A minibinder against the bacterial replicative DNA helicase

Target sequence, possibly a single domain of the helicase: MSDVMADRTPPHNIEAEQAVLGAILIDQDALTSASELLVPDSFYRTKHQKIFEVMLGLSDKGEPIDLVMMTSAMADQGLLEEVGGFLT

Starting sequence of the 89-residue binder: NEEEKVKKKLIRTIKRMIKRASKLKKKSKSPLVKKLARRFIKNLEKLLALAEKMDHKDRKHLLFLLEQFDVEMVTKAFAKAKAEKLANQ

Predicted structure:
């Protein structure tokens, strides 16, 4: 079995990635379970990788993982400027 | 102007998410789904009030964050996982 999908990426599930991240926003205790199985590189979509990194950072500081805290942390890190730079 | 366009889009997005979560809460027969949808609505209502006062940088980042999620899919998936965990105790 040499090449099954020569010009395609490996299978991935963007909806599953959204579900994991959304679960953490609904109940931050889910981050403990998710972090046992996943690292930022486990996410296929770069935007999801960065969001998970921000969640881990908040958790390390003992801060709440909610939409307000996520927005502030992302803005402080200049996340949109960083992502935009890679997509130029 | 650009800032006003982003603000209007953010408010529309939040309102749409609240509407979808509310519809999920009403339609679902699962008490867990209803509880989780209610939590999500409460947080979104708080953000809606803040969206009027946020600066442009914060609005752009909040809009980016919200665009990554489907409220119904996330809530249902999480509720299903929790229900399965309880059933296996």
């Amino acid at each position: 079995m040499s090449d099954v999908m020569a010009d395609r990426t490996p299978p991935h599930n963007i909806e599953a990635e959204q579900a994991v991240l959304g679960a953490i926003l609904i109940d931050q205790d889910a981050l403990t379970s998710a972090s046992e199985l996943l690292v930022p590189d486990s996410f296929y979509r770069t935007k999801h990788q960065k969001i998970f990194e921000v969640m881990l950072g908040l958790s390390d500081k003992g801060e709440p993982i909610d939409l307000v805290m996520m927005t502030s942390a992302m803005a402080d890190q200049g996340l949109l400027e960083e992502v935009g730079g890679f997509l130029t | 102007n650009e800032e006003e366009k982003v603000k209007k889009k953010l408010i529309r997005t939040i309102k749409r998410m609240i509407k979808r979560a509310s519809k999920l809460k009403k339609k679902s027969k699962s008490p867990l789904v209803k509880k989780l949808a209610r939590r999500f609505i409460k947080n979104l209502e708080k953000l809606l009030a803040l969206a009027e006062k946020m600066d442009h940088k914060d609005r752009k980042h909040l809009l980016f964050l919200l665009e990554q999620f489907d409220v119904e899919m996330v809530t249902k998936a999480f509720a299903k996982a929790k229900a399965e965990k309880l059933a296996n105790q």

The site was mostly helical. One part ran from target Glu15 to Ala30 and included Leu25, Ile26 and the acidic Asp27. Another ran from target Asp66 to Leu87, with Lys47 and Ile51 nearby, and offered nonpolar side chains such as Leu67, Met74 and Leu80. Binder helix 4 lay against the first part, helix 3 mainly against the second, and helix 2 reached both. All structures and binding effects described here were predicted, and none was measured.

The first candidate changed binder methionine 73 to aspartate and was predicted to be harmful relative to the parent sequence, meaning the best design so far. Met73, in helix 4, had rested against target Glu15 and Gln18. The mutant could not be placed reliably, but a negative charge near target Glu15 may have been repelled.

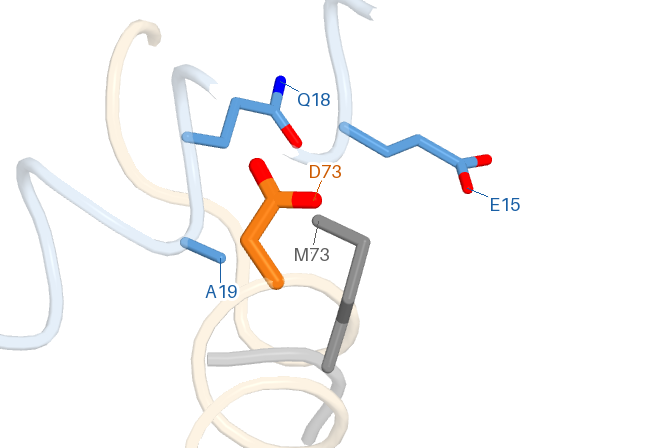
Methionine 73 (gray) to aspartate (orange), overlaid on the parent's pose, with target Glu15, Gln18 and Ala19 in blue. Here and below, any dashes link polar atoms that lie close in one sampled model; only those that persist from model to model count as bonds in the text.

Mutating phenylalanine 64 to tryptophan, in helix 3, was predicted to be very helpful. Phe64 had contacted target Lys47, Met74, Leu79 and Leu80. Tryptophan kept these and also reached target Ile51, Phe86 and Leu87, suggesting that its larger ring filled a mostly nonpolar hollow more completely. This candidate became the parent sequence.

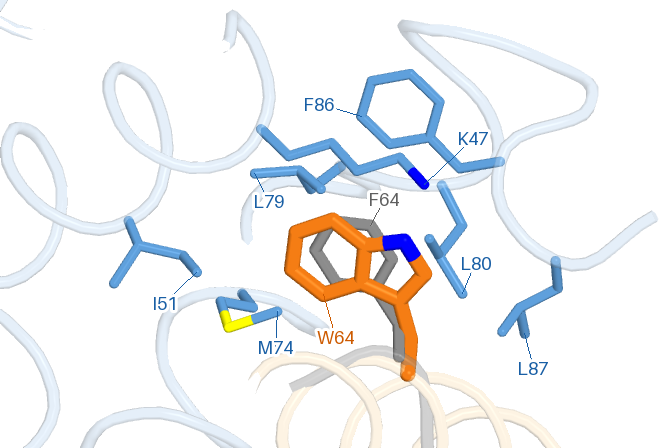
Phenylalanine 64 to tryptophan, among target Lys47, Ile51, Met74, Leu80 and Leu87.

Glutamine 68 to phenylalanine, together with phenylalanine 69 to leucine, was predicted to be very harmful. The backbone of binder Gln68 had hydrogen-bonded to target Gln18, while Phe69, in the following loop, covered target Leu21, Gly22 and Leu25. No dependable complex emerged, and neither mutation could be blamed separately.

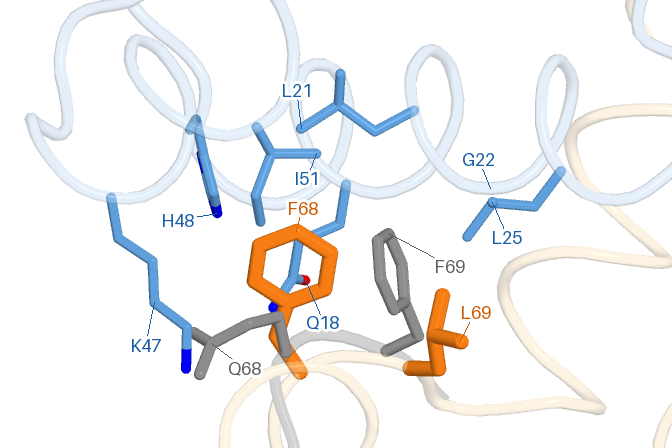
Glutamine 68 to phenylalanine and phenylalanine 69 to leucine, near target Gln18, Leu25 and Ile51.

The next candidate paired leucine 47 to phenylalanine with lysine 60 to tryptophan, a combination predicted to be strongly harmful. Binder Leu47, in helix 2, had lain against target Leu67 and Val68, while binder Lys60 only grazed target Leu80 and Leu87. The added bulk may have crowded the interface, but the model was too uncertain to show it.

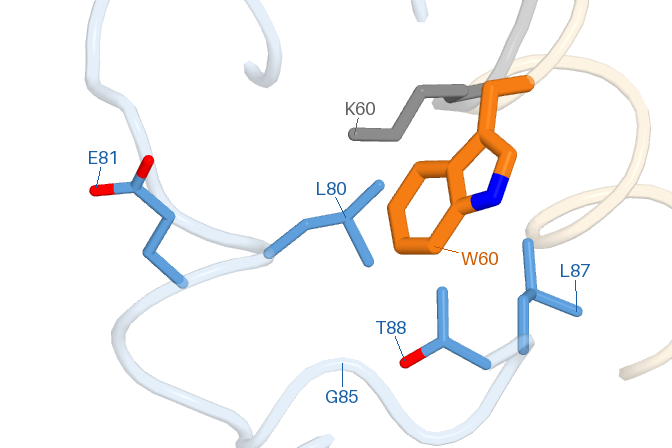
Lysine 60 to tryptophan, beside target Leu80, Glu81 and Leu87.

Changing histidine 61 to phenylalanine was predicted to be very harmful. His61, in helix 3, had nestled against target Met74, Ala75 and Leu80 and hydrogen-bonded to the Leu80 backbone. A phenyl ring cannot supply a comparable bond, which may be why the binder's placement became unreliable.

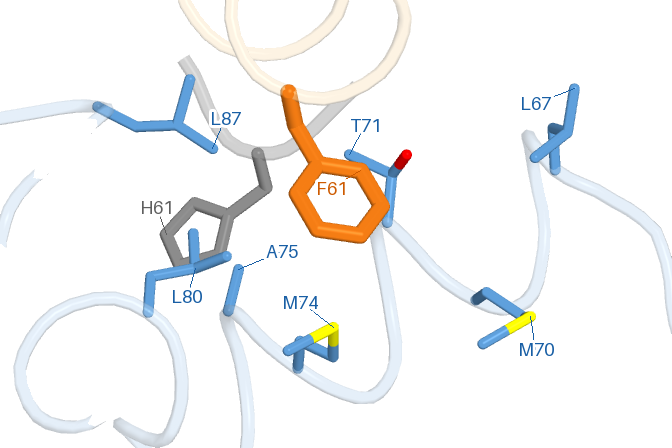
Histidine 61 to phenylalanine, with target Met74, Ala75 and Leu80.

Histidine 61 to tryptophan was also predicted to be severely harmful, and left the binding geometry in doubt. Tryptophan has a hydrogen-bond donor, but its larger ring probably could not present it to the target Leu80 backbone as histidine had.

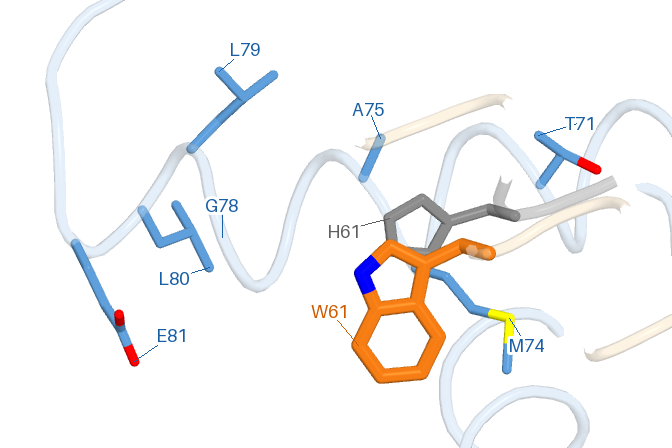
Histidine 61 to tryptophan, near target Met74, Gly78 and Leu80.

Combining histidine 61 to lysine with phenylalanine 78 to tyrosine was predicted to be very harmful. Binder Phe78, in helix 4, had touched target Ala23, Ile26, Asp27 and Ala30. Flexible lysine may have been a poor substitute for the compact histidine ring, though this pair gave no trustworthy structure and did not separate the effects.

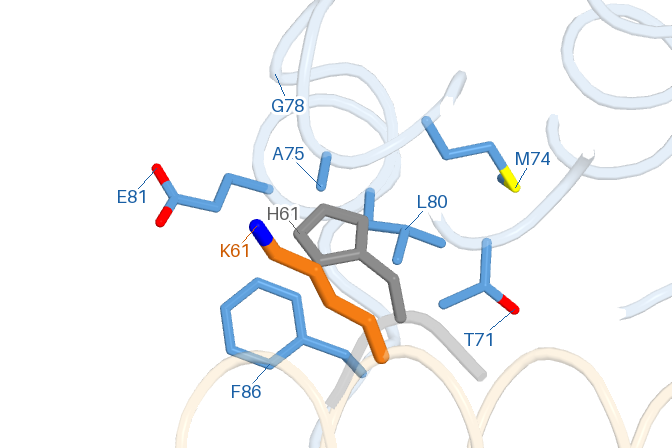
Histidine 61 to lysine, with target Met74, Ala75, Leu80 and Glu81.

At the end of helix 3, glutamine 68 to threonine was predicted to be highly harmful. Threonine stayed against target Ile51 and hydrogen-bonded to target Lys47, as did the backbone of binder Trp64. However, the backbone bond to target Gln18 disappeared, and binder Arg39 lost its packing against target Ile26 and its salt bridge to Asp27. Those losses apparently outweighed the new bonds.

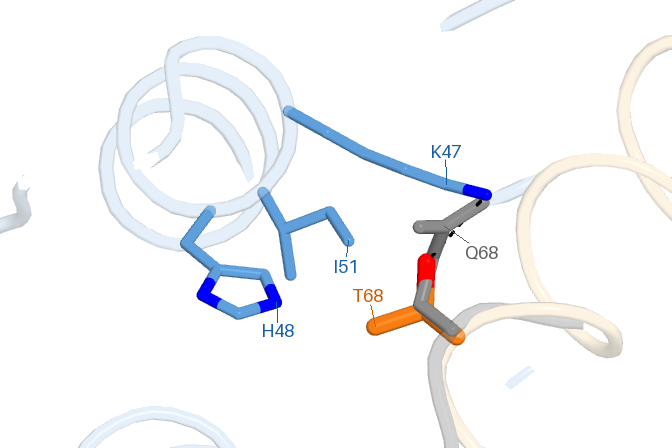
Glutamine 68 to threonine, beside target Lys47, His48 and Ile51.

The mutation of glutamate 67 to phenylalanine was predicted to be very harmful. Glu67, in helix 3, had only brushed target Leu87, and the ring found no lasting partner. Binder Phe69 gained contact with target Ile51, but binder Arg39 lost its salt bridge to target Asp27. That loss, or an exposed nonpolar ring, may have contributed.

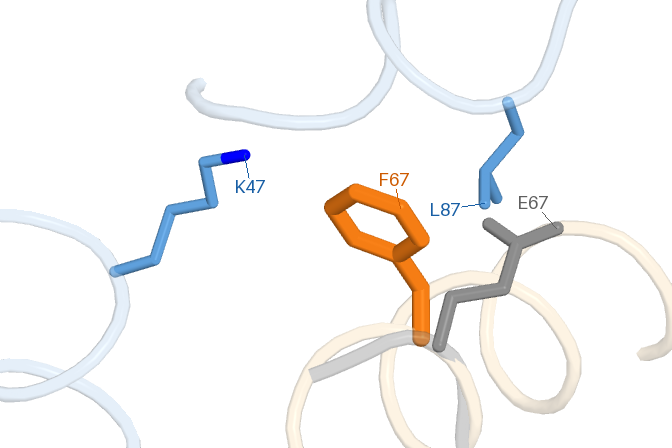
Glutamate 67 to phenylalanine, with target Lys47 and Leu87.

Tryptophan 64 to lysine plus alanine 77 to tyrosine was predicted to be strongly harmful. The pair put a charge where the indole had met target Ile51, Met74 and Leu80, and a large ring where binder Ala77 had skimmed target Ala19. Either could have disrupted the complex, which was not modelled with any certainty.

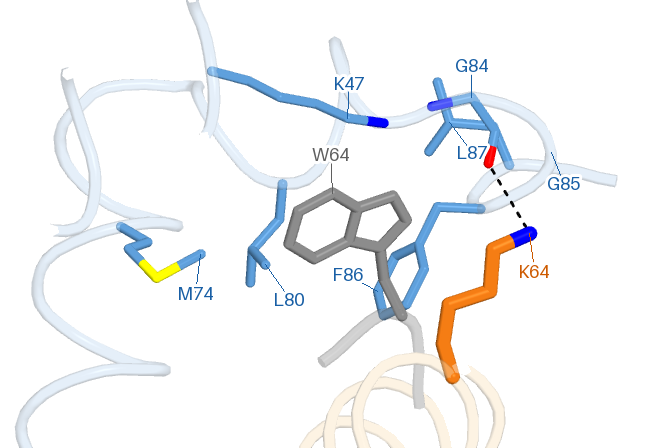
Tryptophan 64 to lysine, among target Lys47, Met74, Leu80 and Leu87.

Early in helix 3, lysine 57 to proline was predicted to be very harmful. Lys57 had leaned on target Ala75 and hydrogen-bonded to its backbone. Proline, which has no donor and can distort a helix, kept neither interaction, and binder Trp64 lost contact with target Leu80.

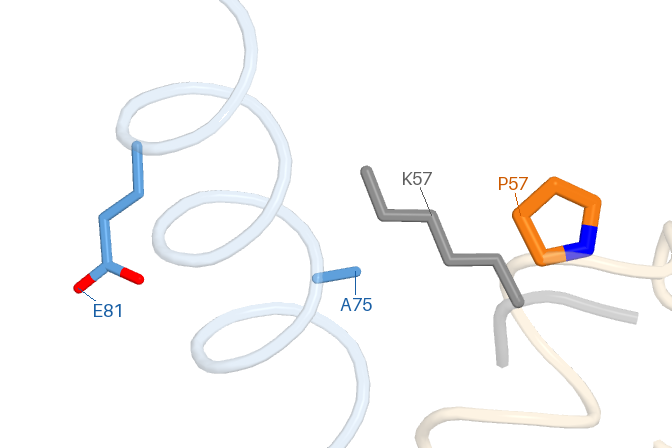
Lysine 57 to proline, near target Ala75 and Glu81.

Histidine 61 to tyrosine was predicted to be severely harmful. Tyrosine still met target Met74, Ala75 and Leu80 and added Gly78, but the bond to the Leu80 backbone was gone, and binder Leu65 parted from target Met74. Packing alone seemed unable to replace histidine's combination of shape and hydrogen bonding.

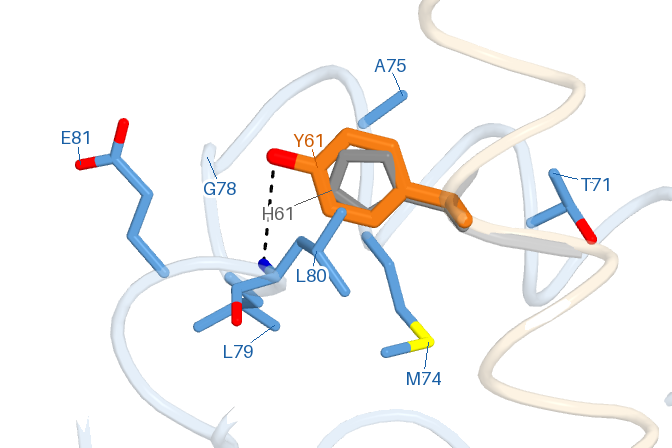
Histidine 61 to tyrosine, with target Met74, Ala75, Gly78 and Leu80.

Together, glutamate 67 to leucine and threonine 75 to aspartate were predicted to be very harmful. The old side chains had lightly touched target Leu87 and Ile26, respectively, and neither replacement held a contact. Gains elsewhere included a salt bridge from binder Lys76 to target Glu15, but binder Lys57 let go of target Ala75 and binder Arg39 lost its packing against target Ile26, suggesting an unfavorable shift.

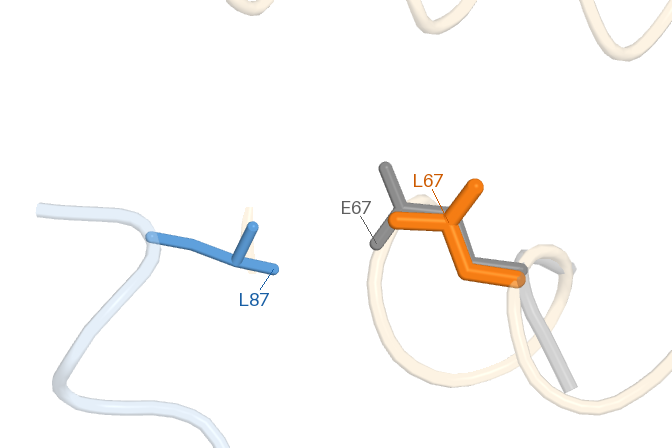
Glutamate 67 to leucine, beside target Leu87.

Aspartate 58 to lysine, with threonine 75 to valine, was predicted to be helpful. Binder Asp58 had hardly reached target Thr71 and Ala75, whereas the longer lysine lay along target Thr71 and Ser72. Binder Val75, like threonine, only grazed target Ile26. Binder His61 gained bonds to the backbones of target Met74 and Leu79, although binder Arg39 lost its packing against target Ile26. Neither mutation could be credited alone, and both entered the parent sequence.

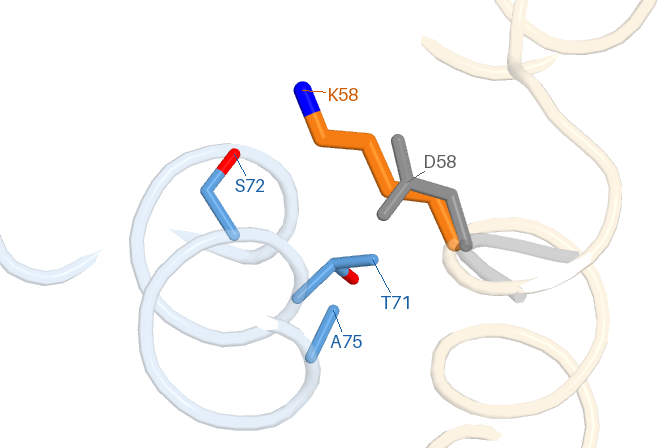
Aspartate 58 to lysine, with target Thr71, Ser72 and Ala75.

Returning tryptophan 64 to phenylalanine was predicted to be harmful. In this parent, tryptophan contacted target Lys47, Ile51, Met74 and Leu80, and phenylalanine kept them all and added Leu79. These contacts did not explain the result, but it agreed with the earlier preference for the larger ring.

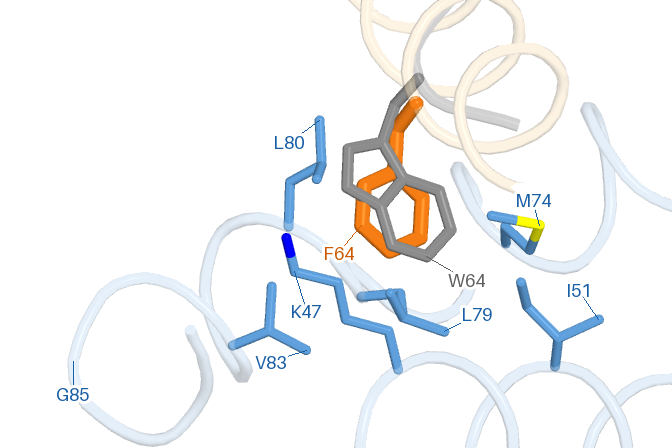
Tryptophan 64 to phenylalanine, among target Lys47, Ile51, Met74, Leu79 and Leu80.

In helix 3, leucine 66 to methionine was predicted to be harmful. Leu66 had sat against target Leu67, while methionine found no stable contact, perhaps because it is unbranched and more flexible. Binder Leu65 and Phe69 gained contacts, but binder Phe40 and Lys58 lost theirs with target Ile26 and Thr71, respectively.

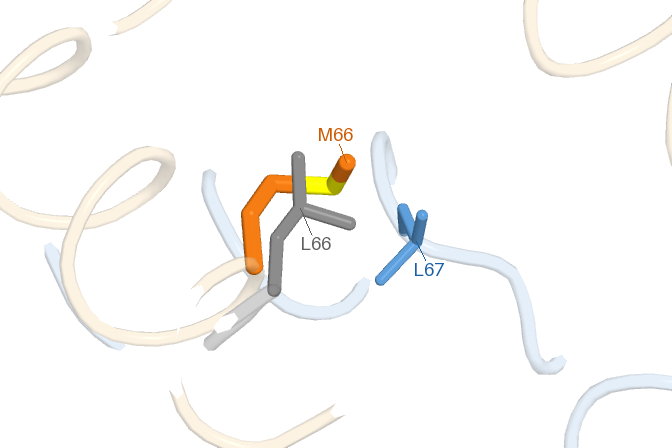
Leucine 66 to methionine, next to target Leu67.

On its own, phenylalanine 78 to tyrosine was predicted to be harmless, leaving the design about level with the parent sequence, which was retained. Tyrosine stayed against target Ala23, Asp27 and Ala30, trading contact with Ile26 for a hydrogen bond to Asp27. This pointed to binder Lys61 as the likelier problem in the earlier pair, although the parents differed.

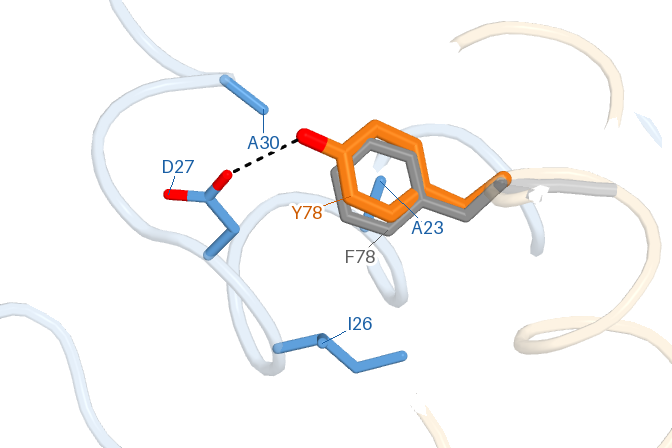
Phenylalanine 78 to tyrosine, with target Ala23, Ile26, Asp27 and Ala30.

Pairing histidine 61 to isoleucine with methionine 73 to histidine was predicted to be harmful. Isoleucine touched target Thr71, Met74, Ala75 and Leu80 but made none of histidine's bonds to the target backbone. Binder His73 bonded to the backbone of target Glu15 while giving up methionine's contacts with target Gln18 and Ala19. Either exchange could have been responsible.

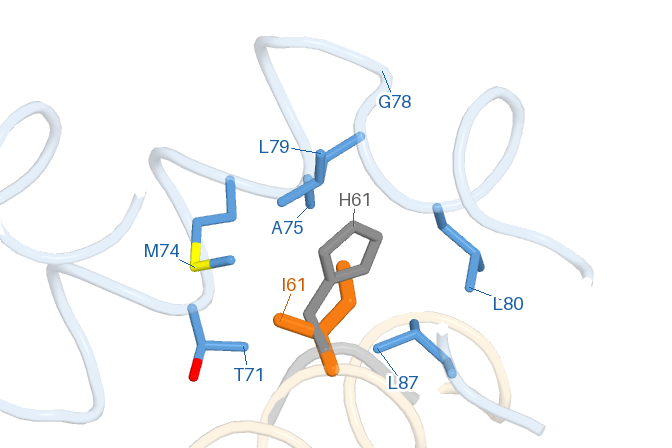
Histidine 61 to isoleucine, near target Thr71, Met74, Ala75 and Leu80.

Shortening leucine 62 to alanine, in helix 3, was predicted to be helpful. Alanine still met target Thr71. Binder Asn43 gained a bond to the target Leu25 backbone and contact with Asp66, and binder Arg39 shifted its packing from target Asp27 to Ile26, while binder Met73 lost target Ala19. The smaller side chain may have let helix 2 settle closer, and the mutation was kept.

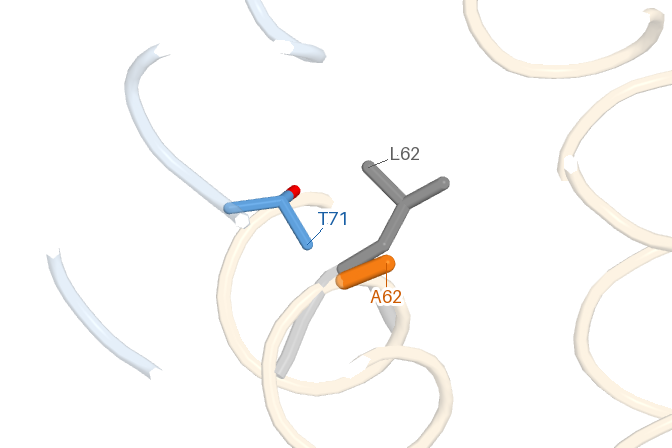
Leucine 62 to alanine, beside target Thr71.

That candidate was the best overall, carrying Lys58, Ala62, Trp64 and Val75, and was predicted to be far better than the start, with a confidently modelled interface. Its sequence was: NEEEKVKKKLIRTIKRMIKRASKLKKKSKSPLVKKLARRFIKNLEKLLALAEKMDHKKRKHALWLLEQFDVEMVVKAFAKAKAEKLANQ

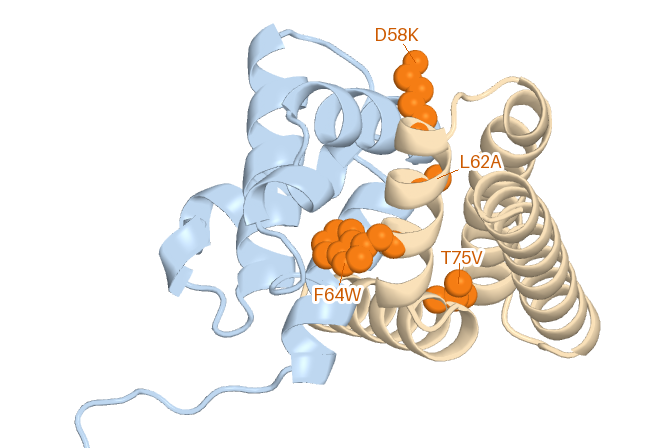
The final complex, with the target pale blue, the binder pale orange and side chains that differ from the start as orange spheres.

For this target, the predictions favored a binder whose helix 3 offered a large aromatic ring at position 64, toward target Ile51, Met74 and Leu80, and a compact, hydrogen-bonding histidine at 61, toward the target backbone around Leu80. They also favored alanine over leucine at binder position 62, leucine over methionine at 66, and keeping Lys57, Glu67 and Gln68. Binder Lys58 and Val75 were supported only as a pair. Farther along, binder Phe69 covered target Leu21, Gly22 and Leu25, methionine suited position 73 better than aspartate, and position 78 accepted phenylalanine or tyrosine.

In the final model, binder Leu36 and Phe40 covered target Ile26, binder Leu47 and Leu65 met target Leu67, and binder Arg39 and Lys82 formed salt bridges with target Asp27, though none of these was varied alone. The predictions argued against larger rings at binder position 61, proline at 57, an acid facing target Glu15, and a nonpolar ring at 67, where it found nothing to rest against.